Engineer: The target is a bacteriophage tail tube protein from Desulfovibrionaceae, with this sequence: MPQITGKAIIKVDGNQWRTTDGCKLHPGGVEREPKVGGGKVHGYNEKTKAPELDASVYHTKDTDLTAINAIKNATVIFESDTGDRYLLRNAWVGSQEALDAENGTVGVKMSAESCERL

The starting design is a 94-residue minibinder: SAAERERRGYARVRSSWRILRRTARRRIAQARRASSENLAKDAAQLLNITRDILQKEKRKNRKSPRIVRLVDRYLRQLAELERELRRVRREINQ

Backbone model:
């Protein structure tokens, strides 16, 4: 019976972030969208999507939100509890959500030049 | 079967090393070309991550001498990259 991914660990430049279990990795790649008209499908086009990583980071007094927002060209390892690892090269923080004081979290969305399965 | 699992694990370690080594060499070269201590620090962090990954694989596969020997070989090659980066950092900081 194969194990299904239920938890993930994120390391940014070697430092493990304190995150919820709800982290998402989108490895990127090609998306194809059908092009339709006149009641028929005429084909598709291709678009390249950058790898993305969505994380909810726990905020403590040691968390520097300005430093997180300034991250550029980071090396990120996403490691699942199944033992799979993904390397995101030259990652940067694209957006940071407001601190959620009730849950103690900050949403962070990162993008990267590439995502390779190790 | 146990033999199949070992073969897959061996192949996984080889493939991971190939990717990590290539990435590390590129980062070291970038740091040297730009003469940038910040880029050298980034390369050093990648080497630290790589060492951690290799050590975890060695622990995971402790009962496979074949895989342990492979990982030890890669750790020696990693040590060579670490020495190279130290030389690059000395050149940058002259």
């Amino acid at each position: 019976m194969p194990q299904i991914t239920g938890k993930a660990i994120i390391k940014v430049d070697g430092n493990q972030w304190r995150t919820t279990d709800g982290c998402k990795l989108h490895p990127g790649g090609v998306e194809r969208e059908p092009k339709v008209g006149g009641g028929k499908v005429h084909g598709y086009n291709e678009k390249t999507k950058a790898p993305e990583l969505d994380a909810s980071v726990y905020h403590t007094k040691d968390t520097d939100l300005t430093a997180i927002n300034a991250i550029k060209n980071a090396t990120v390892i996403f490691e699942s509890d199944t033992g799979d690892r993904y390397l995101l090269r030259n990652a940067w923080v694209g957006s940071q959500e407001a601190l959620d004081a009730e849950n103690g979290t900050v949403g962070v969305k990162m993008s990267a030049e590439s995502c390779e399965r190790l | 079967s146990a033999a199949e699992r070992e073969r897959r694990g061996y192949a996984r370690v080889r493939s991971s090393w190939r990717i990590l080594r290539r990435t590390a060499r590129r980062r070291i070269a970038q740091a040297r070309r730009a003469s940038s201590e910040n880029l050298a620090k980034d390369a050093a962090q990648l080497l630290n991550i790589t060492r951690d990954i290799l050590q975890k694989e060695k622990r995971k596969n402790r009962k496979s001498p074949r895989i342990v020997r492979l990982v030890d070989r890669y750790l020696r090659q990693l040590a060579e990259l670490e020495r190279e980066l130290r030389r690059v950092r000395r050149e940058i900081n002259q």

How does it sit on the target?

Analyst: All structures and binding outcomes here are computational estimates, and none has been measured. Two binder helices lie across the target's strands and neighboring loops. On helix 1, S16, I19 and L20 gather around target L118, T23 rests against target L87 and R89, and R22 pairs with target E116. On helix 2, I49 and I53 supply packing, while D52, K56 and E57 form salt bridges with target K11, E79 and R85, respectively. This design is our reference until a candidate beats it.

Engineer: Is I49D likely to make the binder stickier?

Analyst: No, it is predicted to be less sticky. Binder I49 lies against target D13, G14 and I77. Aspartate plausibly gives up nonpolar packing and brings a negative charge near target D13, but the candidate has no reliable bound structure to confirm this.

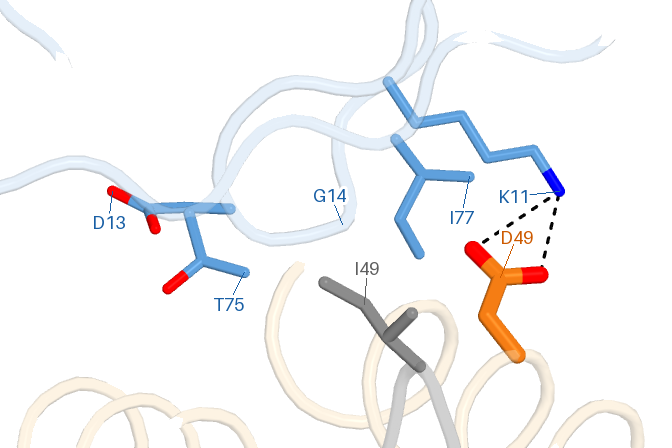
I49D beside target K11, D13, G14, T75 and I77, with the old side chain gray, the new one orange and target residues blue. The close-ups each come from a single predicted structure, whose polar contacts are dashed; the text goes by what most predictions agree on, which may be fewer bonds.

Engineer: Consider R27L. Does it raise, lower or preserve binding?

Analyst: It lowers predicted binding sharply. R27, on binder helix 1, hydrogen bonds to target T75 and N90. Leucine's side chain cannot make those bonds, which may be why the candidate finds no convincing placement.

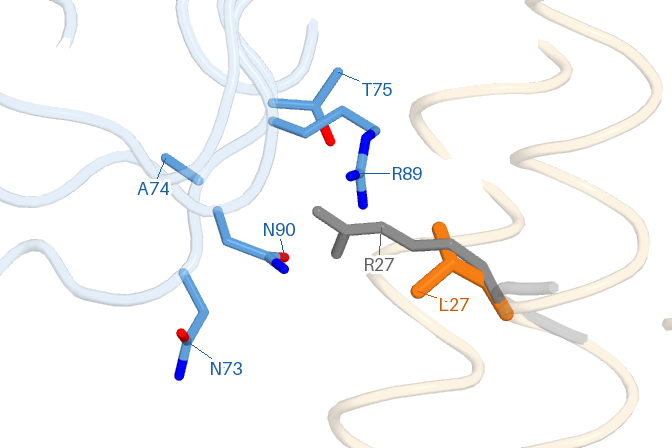
R27L laid onto the reference pose, near target N73, T75, R89 and N90.

Engineer: Does E57Y leave binding unchanged?

Analyst: No, computed binding goes down. Tyrosine removes the charge that lets this helix 2 position pair with target R85. Losing that salt bridge is a likely cause, though the new arrangement is uncertain.

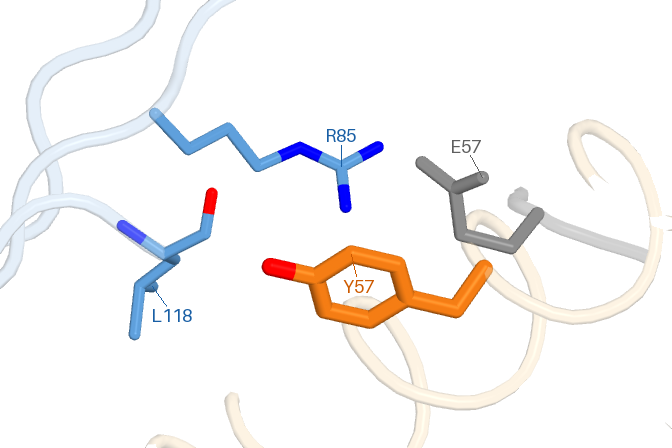
E57Y with target R85 and L118.

Engineer: Is the R12Y candidate likely to gain or lose affinity?

Analyst: Likely neither; predicted affinity holds, and the reference stays. R12, on binder helix 1, pairs with target D84 but also sits near the positive target R117. The tyrosine instead meets target D13 and G14, with the binder docked differently, so a similar outcome need not mean a similar interface.

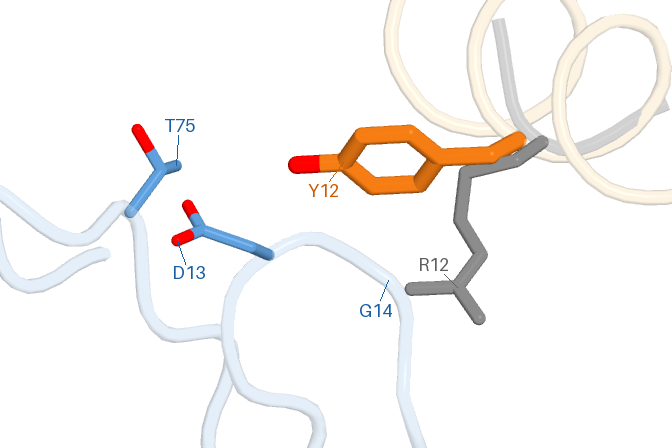
R12Y with target D13, G14 and T75, the old binder laid onto the new pose.

Engineer: What is the net effect of I19W?

Analyst: A large net loss in predicted binding. I19, on binder helix 1, nestles against target E116 and L118. Tryptophan is probably too bulky for that space, although no dependable complex emerges to show a clash.

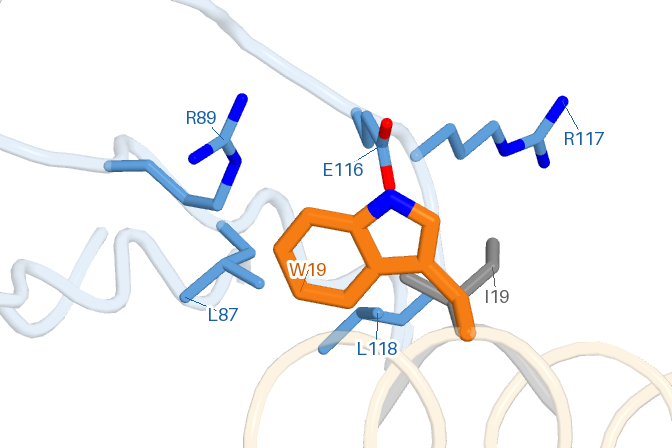
I19W laid onto the reference pose, near target L87, E116 and L118.

Engineer: Is R27F likely to make the binder stickier?

Analyst: No, it is expected to be less sticky, and its docking is unresolved. Like leucine, phenylalanine cannot replace arginine's hydrogen bonds to target T75 and N90. The contacts do not explain why it costs less than leucine.

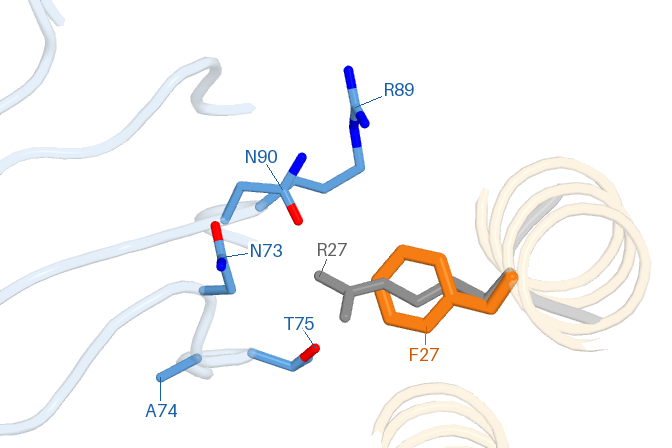
R27F laid onto the reference pose, near target N73, T75, R89 and N90.

Engineer: Consider Q45G. Does it raise, lower or preserve binding?

Analyst: It raises predicted binding. Q45, on binder helix 2, leans on target D13, whereas glycine only grazes target G14. Binder R12 gains a hydrogen bond to the backbone of target L118, and binder R27 trades its bond with target N90 for one with the backbone of target N73. Glycine usually costs helix stability, but removing the side chain may let the binder settle better beside this loop. Q45G is carried forward in the reference.

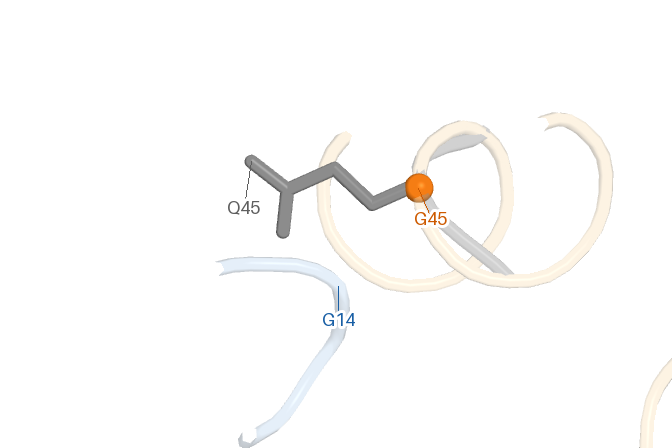
Q45G with target G14, the old binder laid onto the new pose.

Engineer: Does R27N leave binding unchanged?

Analyst: No, modelled binding goes down. In this reference, binder R27 forms a salt bridge with target D13 as well as its bond to target N73. The shorter, neutral asparagine bonds to the backbone of target D13 instead. The binder shifts, its T23 leaves target L87 and R89, and its R12 loses the bond to target L118, so the cost may be spread along helix 1.

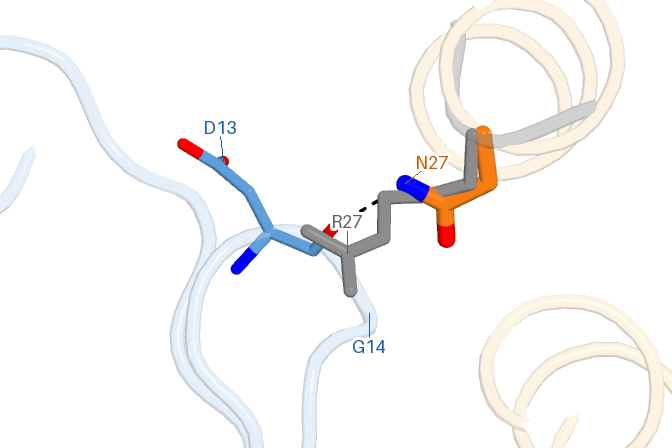
R27N with target D13 and G14, the old binder laid onto the new pose.

Engineer: Assess whether I53W is likely to gain or lose affinity.

Analyst: It is predicted to lose a great deal. I53, on binder helix 2, rests against target R85, the same arginine that binder E57 pairs with. A large ring might crowd that arrangement, but the candidate cannot be placed with confidence.

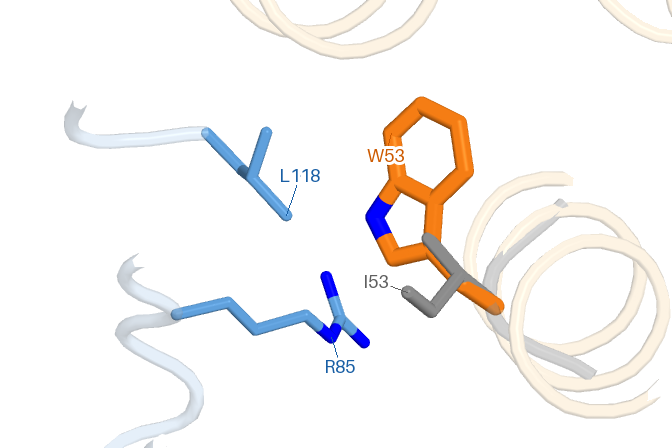
I53W laid onto the reference pose, near target R85 and L118.

Engineer: What is the net effect of giving the reference R22V?

Analyst: A net loss in computed binding. R22 reaches from binder helix 1 to form a salt bridge with target E116, while valine merely brushes target R89. It apparently lacks the length and charge this position uses.

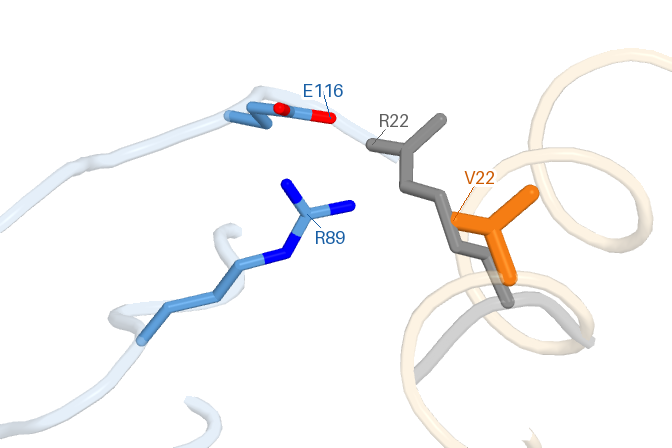
R22V with target R89 and E116.

Engineer: With Q45G present, is I19W likely to make the binder stickier?

Analyst: No, it is again predicted to be far less sticky. Binder I19 still fits against target E116 and L118, and tryptophan again yields no trustworthy complex. That supports the idea that room here is limited.

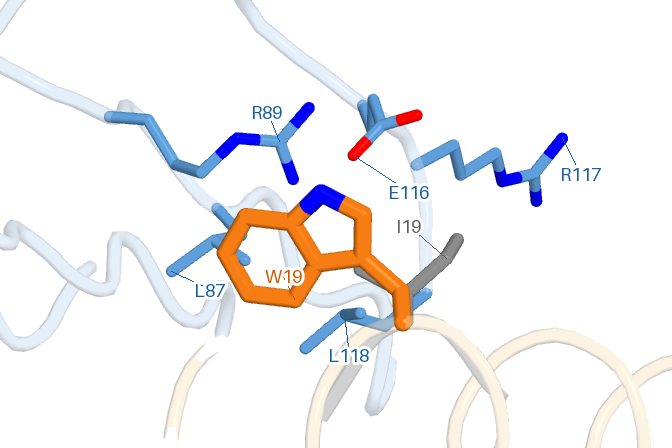
I19W laid onto the Q45G reference pose, near target L87, E116 and L118.

Engineer: Consider T23E. Does it raise, lower or preserve binding?

Analyst: It raises predicted binding greatly. On binder helix 1, glutamate keeps threonine's packing against target L87 and R89 and also reaches target T75, touching it and forming a hydrogen bond. Binder R26 now lies against target R89, binder R12 moves its backbone bond from target L118 to G83, and binder R27 lets go of target N73. The extra reach, together with a negative charge near target R89, plausibly accounts for the gain. The reference now carries Q45G and T23E.

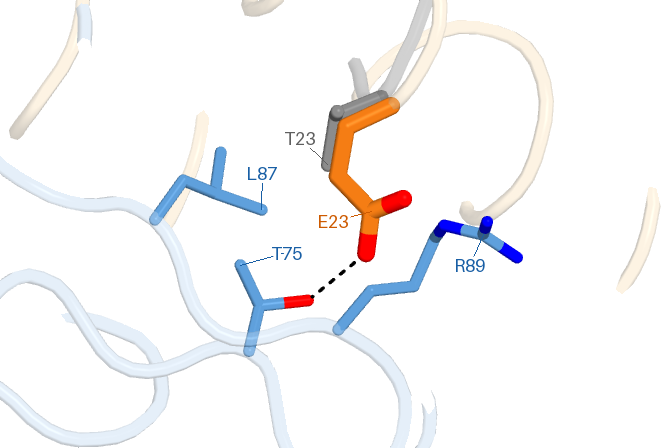
T23E with target T75, L87 and R89.

Engineer: Does E23R leave binding unchanged?

Analyst: No, predicted binding falls steeply, with no clear bound arrangement. Where glutamate fits among target T75, L87 and R89, arginine would bring a bigger, positive side chain. Repulsion from target R89 is a reasonable inference.

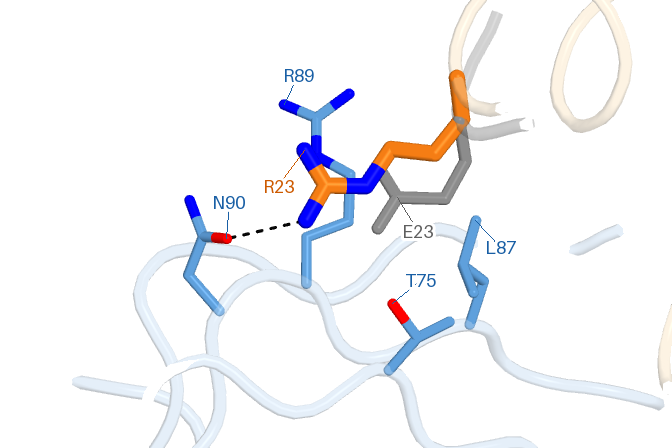
E23R with target T75, L87, R89 and N90.

Engineer: Is the R27S candidate likely to gain or lose affinity?

Analyst: Likely neither; computed affinity is about level, so the reference keeps R27. Serine gives up arginine's salt bridge with target D13 and hydrogen bond to target T75, and only skims target R89. Binder E23 leaves target T75 and L87 but forms a salt bridge with target R89, and binder D42 bonds to target N73. These changes may compensate. Since the earlier mutations at 27 lack E23, the tolerance could come from serine or from the background.

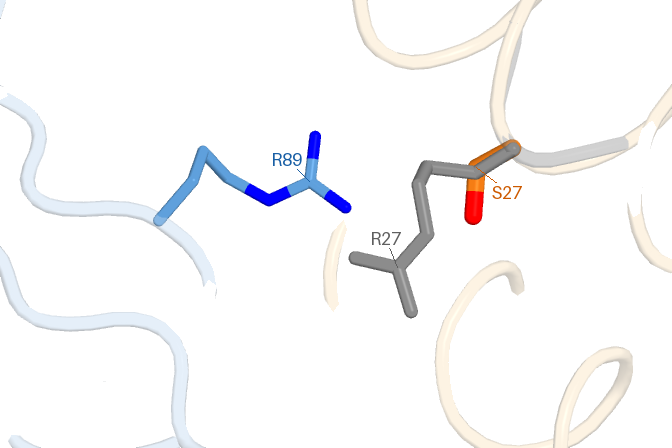
R27S with target R89, the old binder laid onto the new pose.

Engineer: What is the net effect of R26M?

Analyst: A net loss in expected binding. R26, on binder helix 1, lies along target R89 despite their like charges and hydrogen bonds to target N90. Methionine loses that bond and hardly meets target R89, while binder L46 comes off target T75. The arginine's contacts seem to outweigh its repulsion.

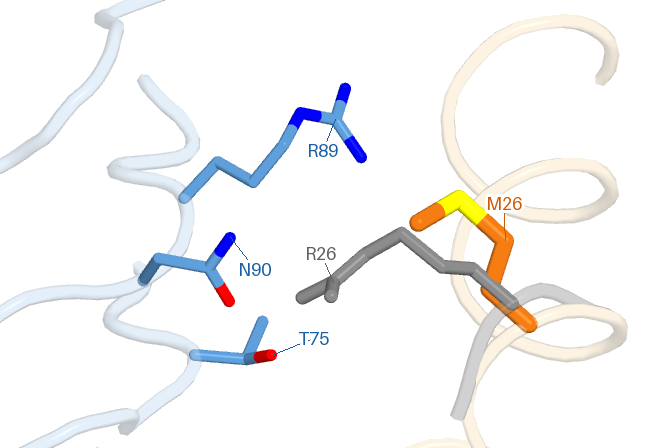
R26M with target T75, R89 and N90.

Engineer: Is E57D likely to make the binder stickier?

Analyst: No, predicted binding is about unchanged. Aspartate is shorter but keeps the salt bridge with target R85, suggesting some freedom in length here. The reference retains E57.

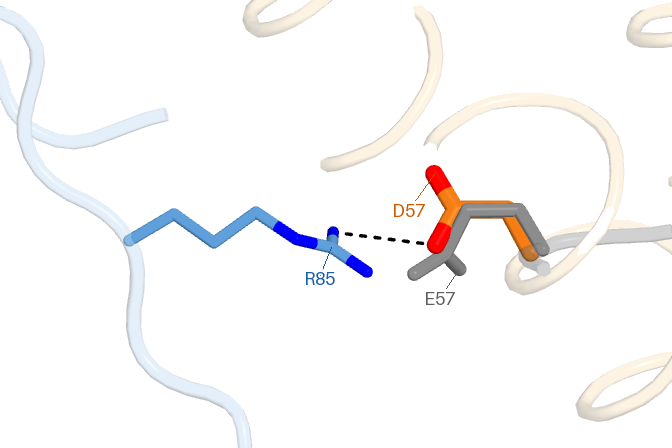
E57D with target R85.

Engineer: Consider E57G. Does it raise, lower or preserve binding?

Analyst: It lowers modelled binding. The salt bridge with target R85 disappears, glycine makes no lasting contact, and binder L46 leaves target T75. Glycine may also loosen the helix, but alongside tyrosine and aspartate, it points to negative charge as what matters.

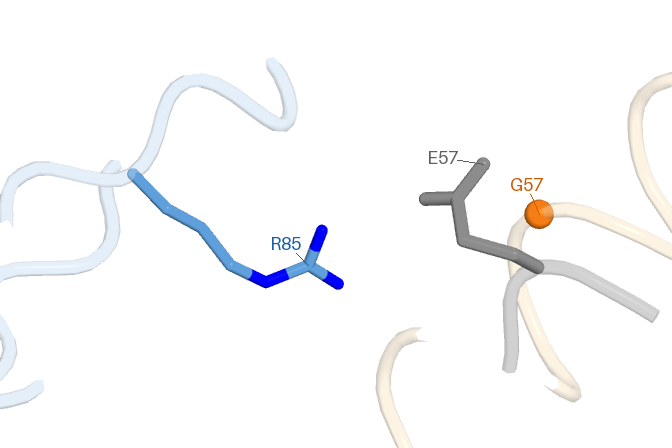
E57G with target R85.

Engineer: Does E23Q leave binding unchanged?

Analyst: No, predicted binding drops a long way. Glutamine touches and hydrogen bonds to target R89 but loses target T75 and L87. Binder R26 also loses its packing with target R89 and its bond to target N90, and binder R27 its bridge to target D13. Glutamine is nearly glutamate's size, so length alone seems insufficient without the charged carboxylate.

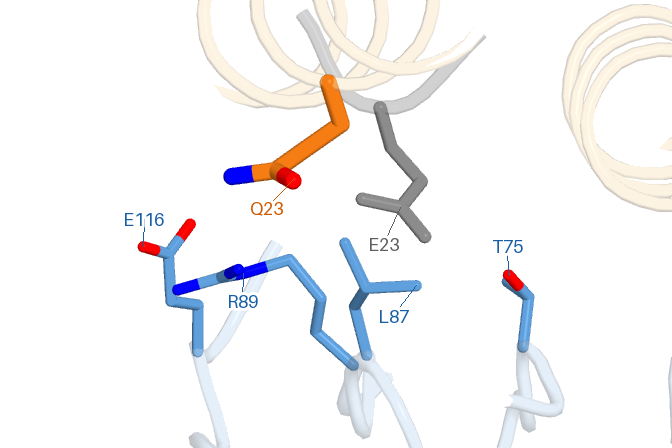
E23Q with target T75, L87, R89 and E116.

Engineer: Assess whether I49D, made on the current reference, is likely to gain or lose affinity.

Analyst: It is predicted to gain affinity. Binder I49 here lies against target K11, G14 and I77, and no longer against target D13. Aspartate keeps the packing with target K11 and I77, adding a salt bridge to that lysine and a hydrogen bond to the backbone of target G14. Binder I53 also reaches target I77. The same mutation is unfavorable in the starting design, so Q45G, T23E or both probably place this position where a negative charge finds partners. I49D joins the reference.

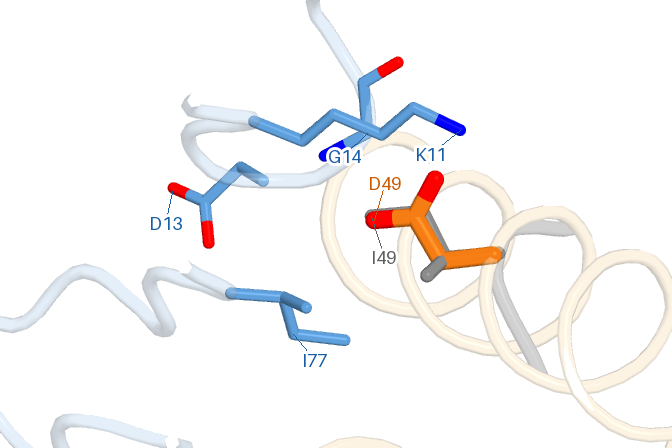
I49D with target K11, D13, G14 and I77.

Engineer: Which design comes out best overall?

Analyst: The one combining T23E, Q45G and I49D. It has a confidently modelled interface and is predicted to bind far better than the start. Its sequence is: SAAERERRGYARVRSSWRILRREARRRIAQARRASSENLAKDAAGLLNDTRDILQKEKRKNRKSPRIVRLVDRYLRQLAELERELRRVRREINQ

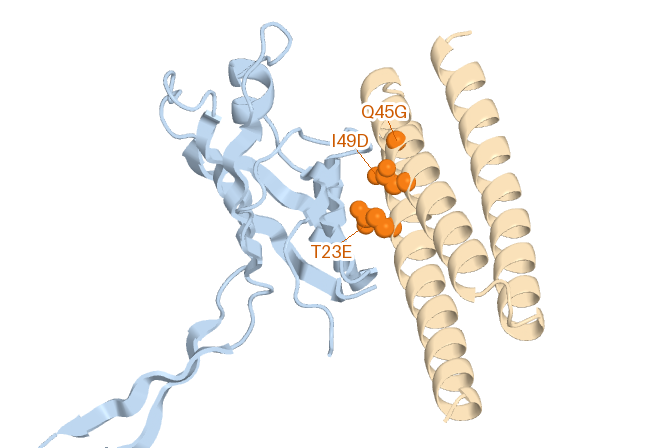
The whole final complex, with the target pale blue, the binder pale orange and the side chains that differ from the start as orange spheres.

Engineer: What does this target want from a binder?

Analyst: The predictions favor two helices that match the target's charges around compact packing. On binder helix 1, they favor glutamate at 23 among target T75, L87 and R89, isoleucine at 19 against target E116 and L118, and arginines at 22 and 26 to reach target E116 and N90. Arginine also suits 27, though serine does about as well in a design with E23.

On binder helix 2, they favor glycine over glutamine at 45 beside the target's D13 and G14 loop, isoleucine at 53, and either acidic residue at 57 for target R85. Aspartate at 49 is favored with G45 and E23 in place, where it joins binder D52 in pairing with target K11.

They disfavor tryptophan at binder positions 19 and 53, glutamine or arginine at 23, leucine, phenylalanine or asparagine at 27 in the backgrounds tried, and removing the charge at 22, 26 or 57. They also favor judging each mutation in its current surroundings, because a change elsewhere can alter which target residues it faces.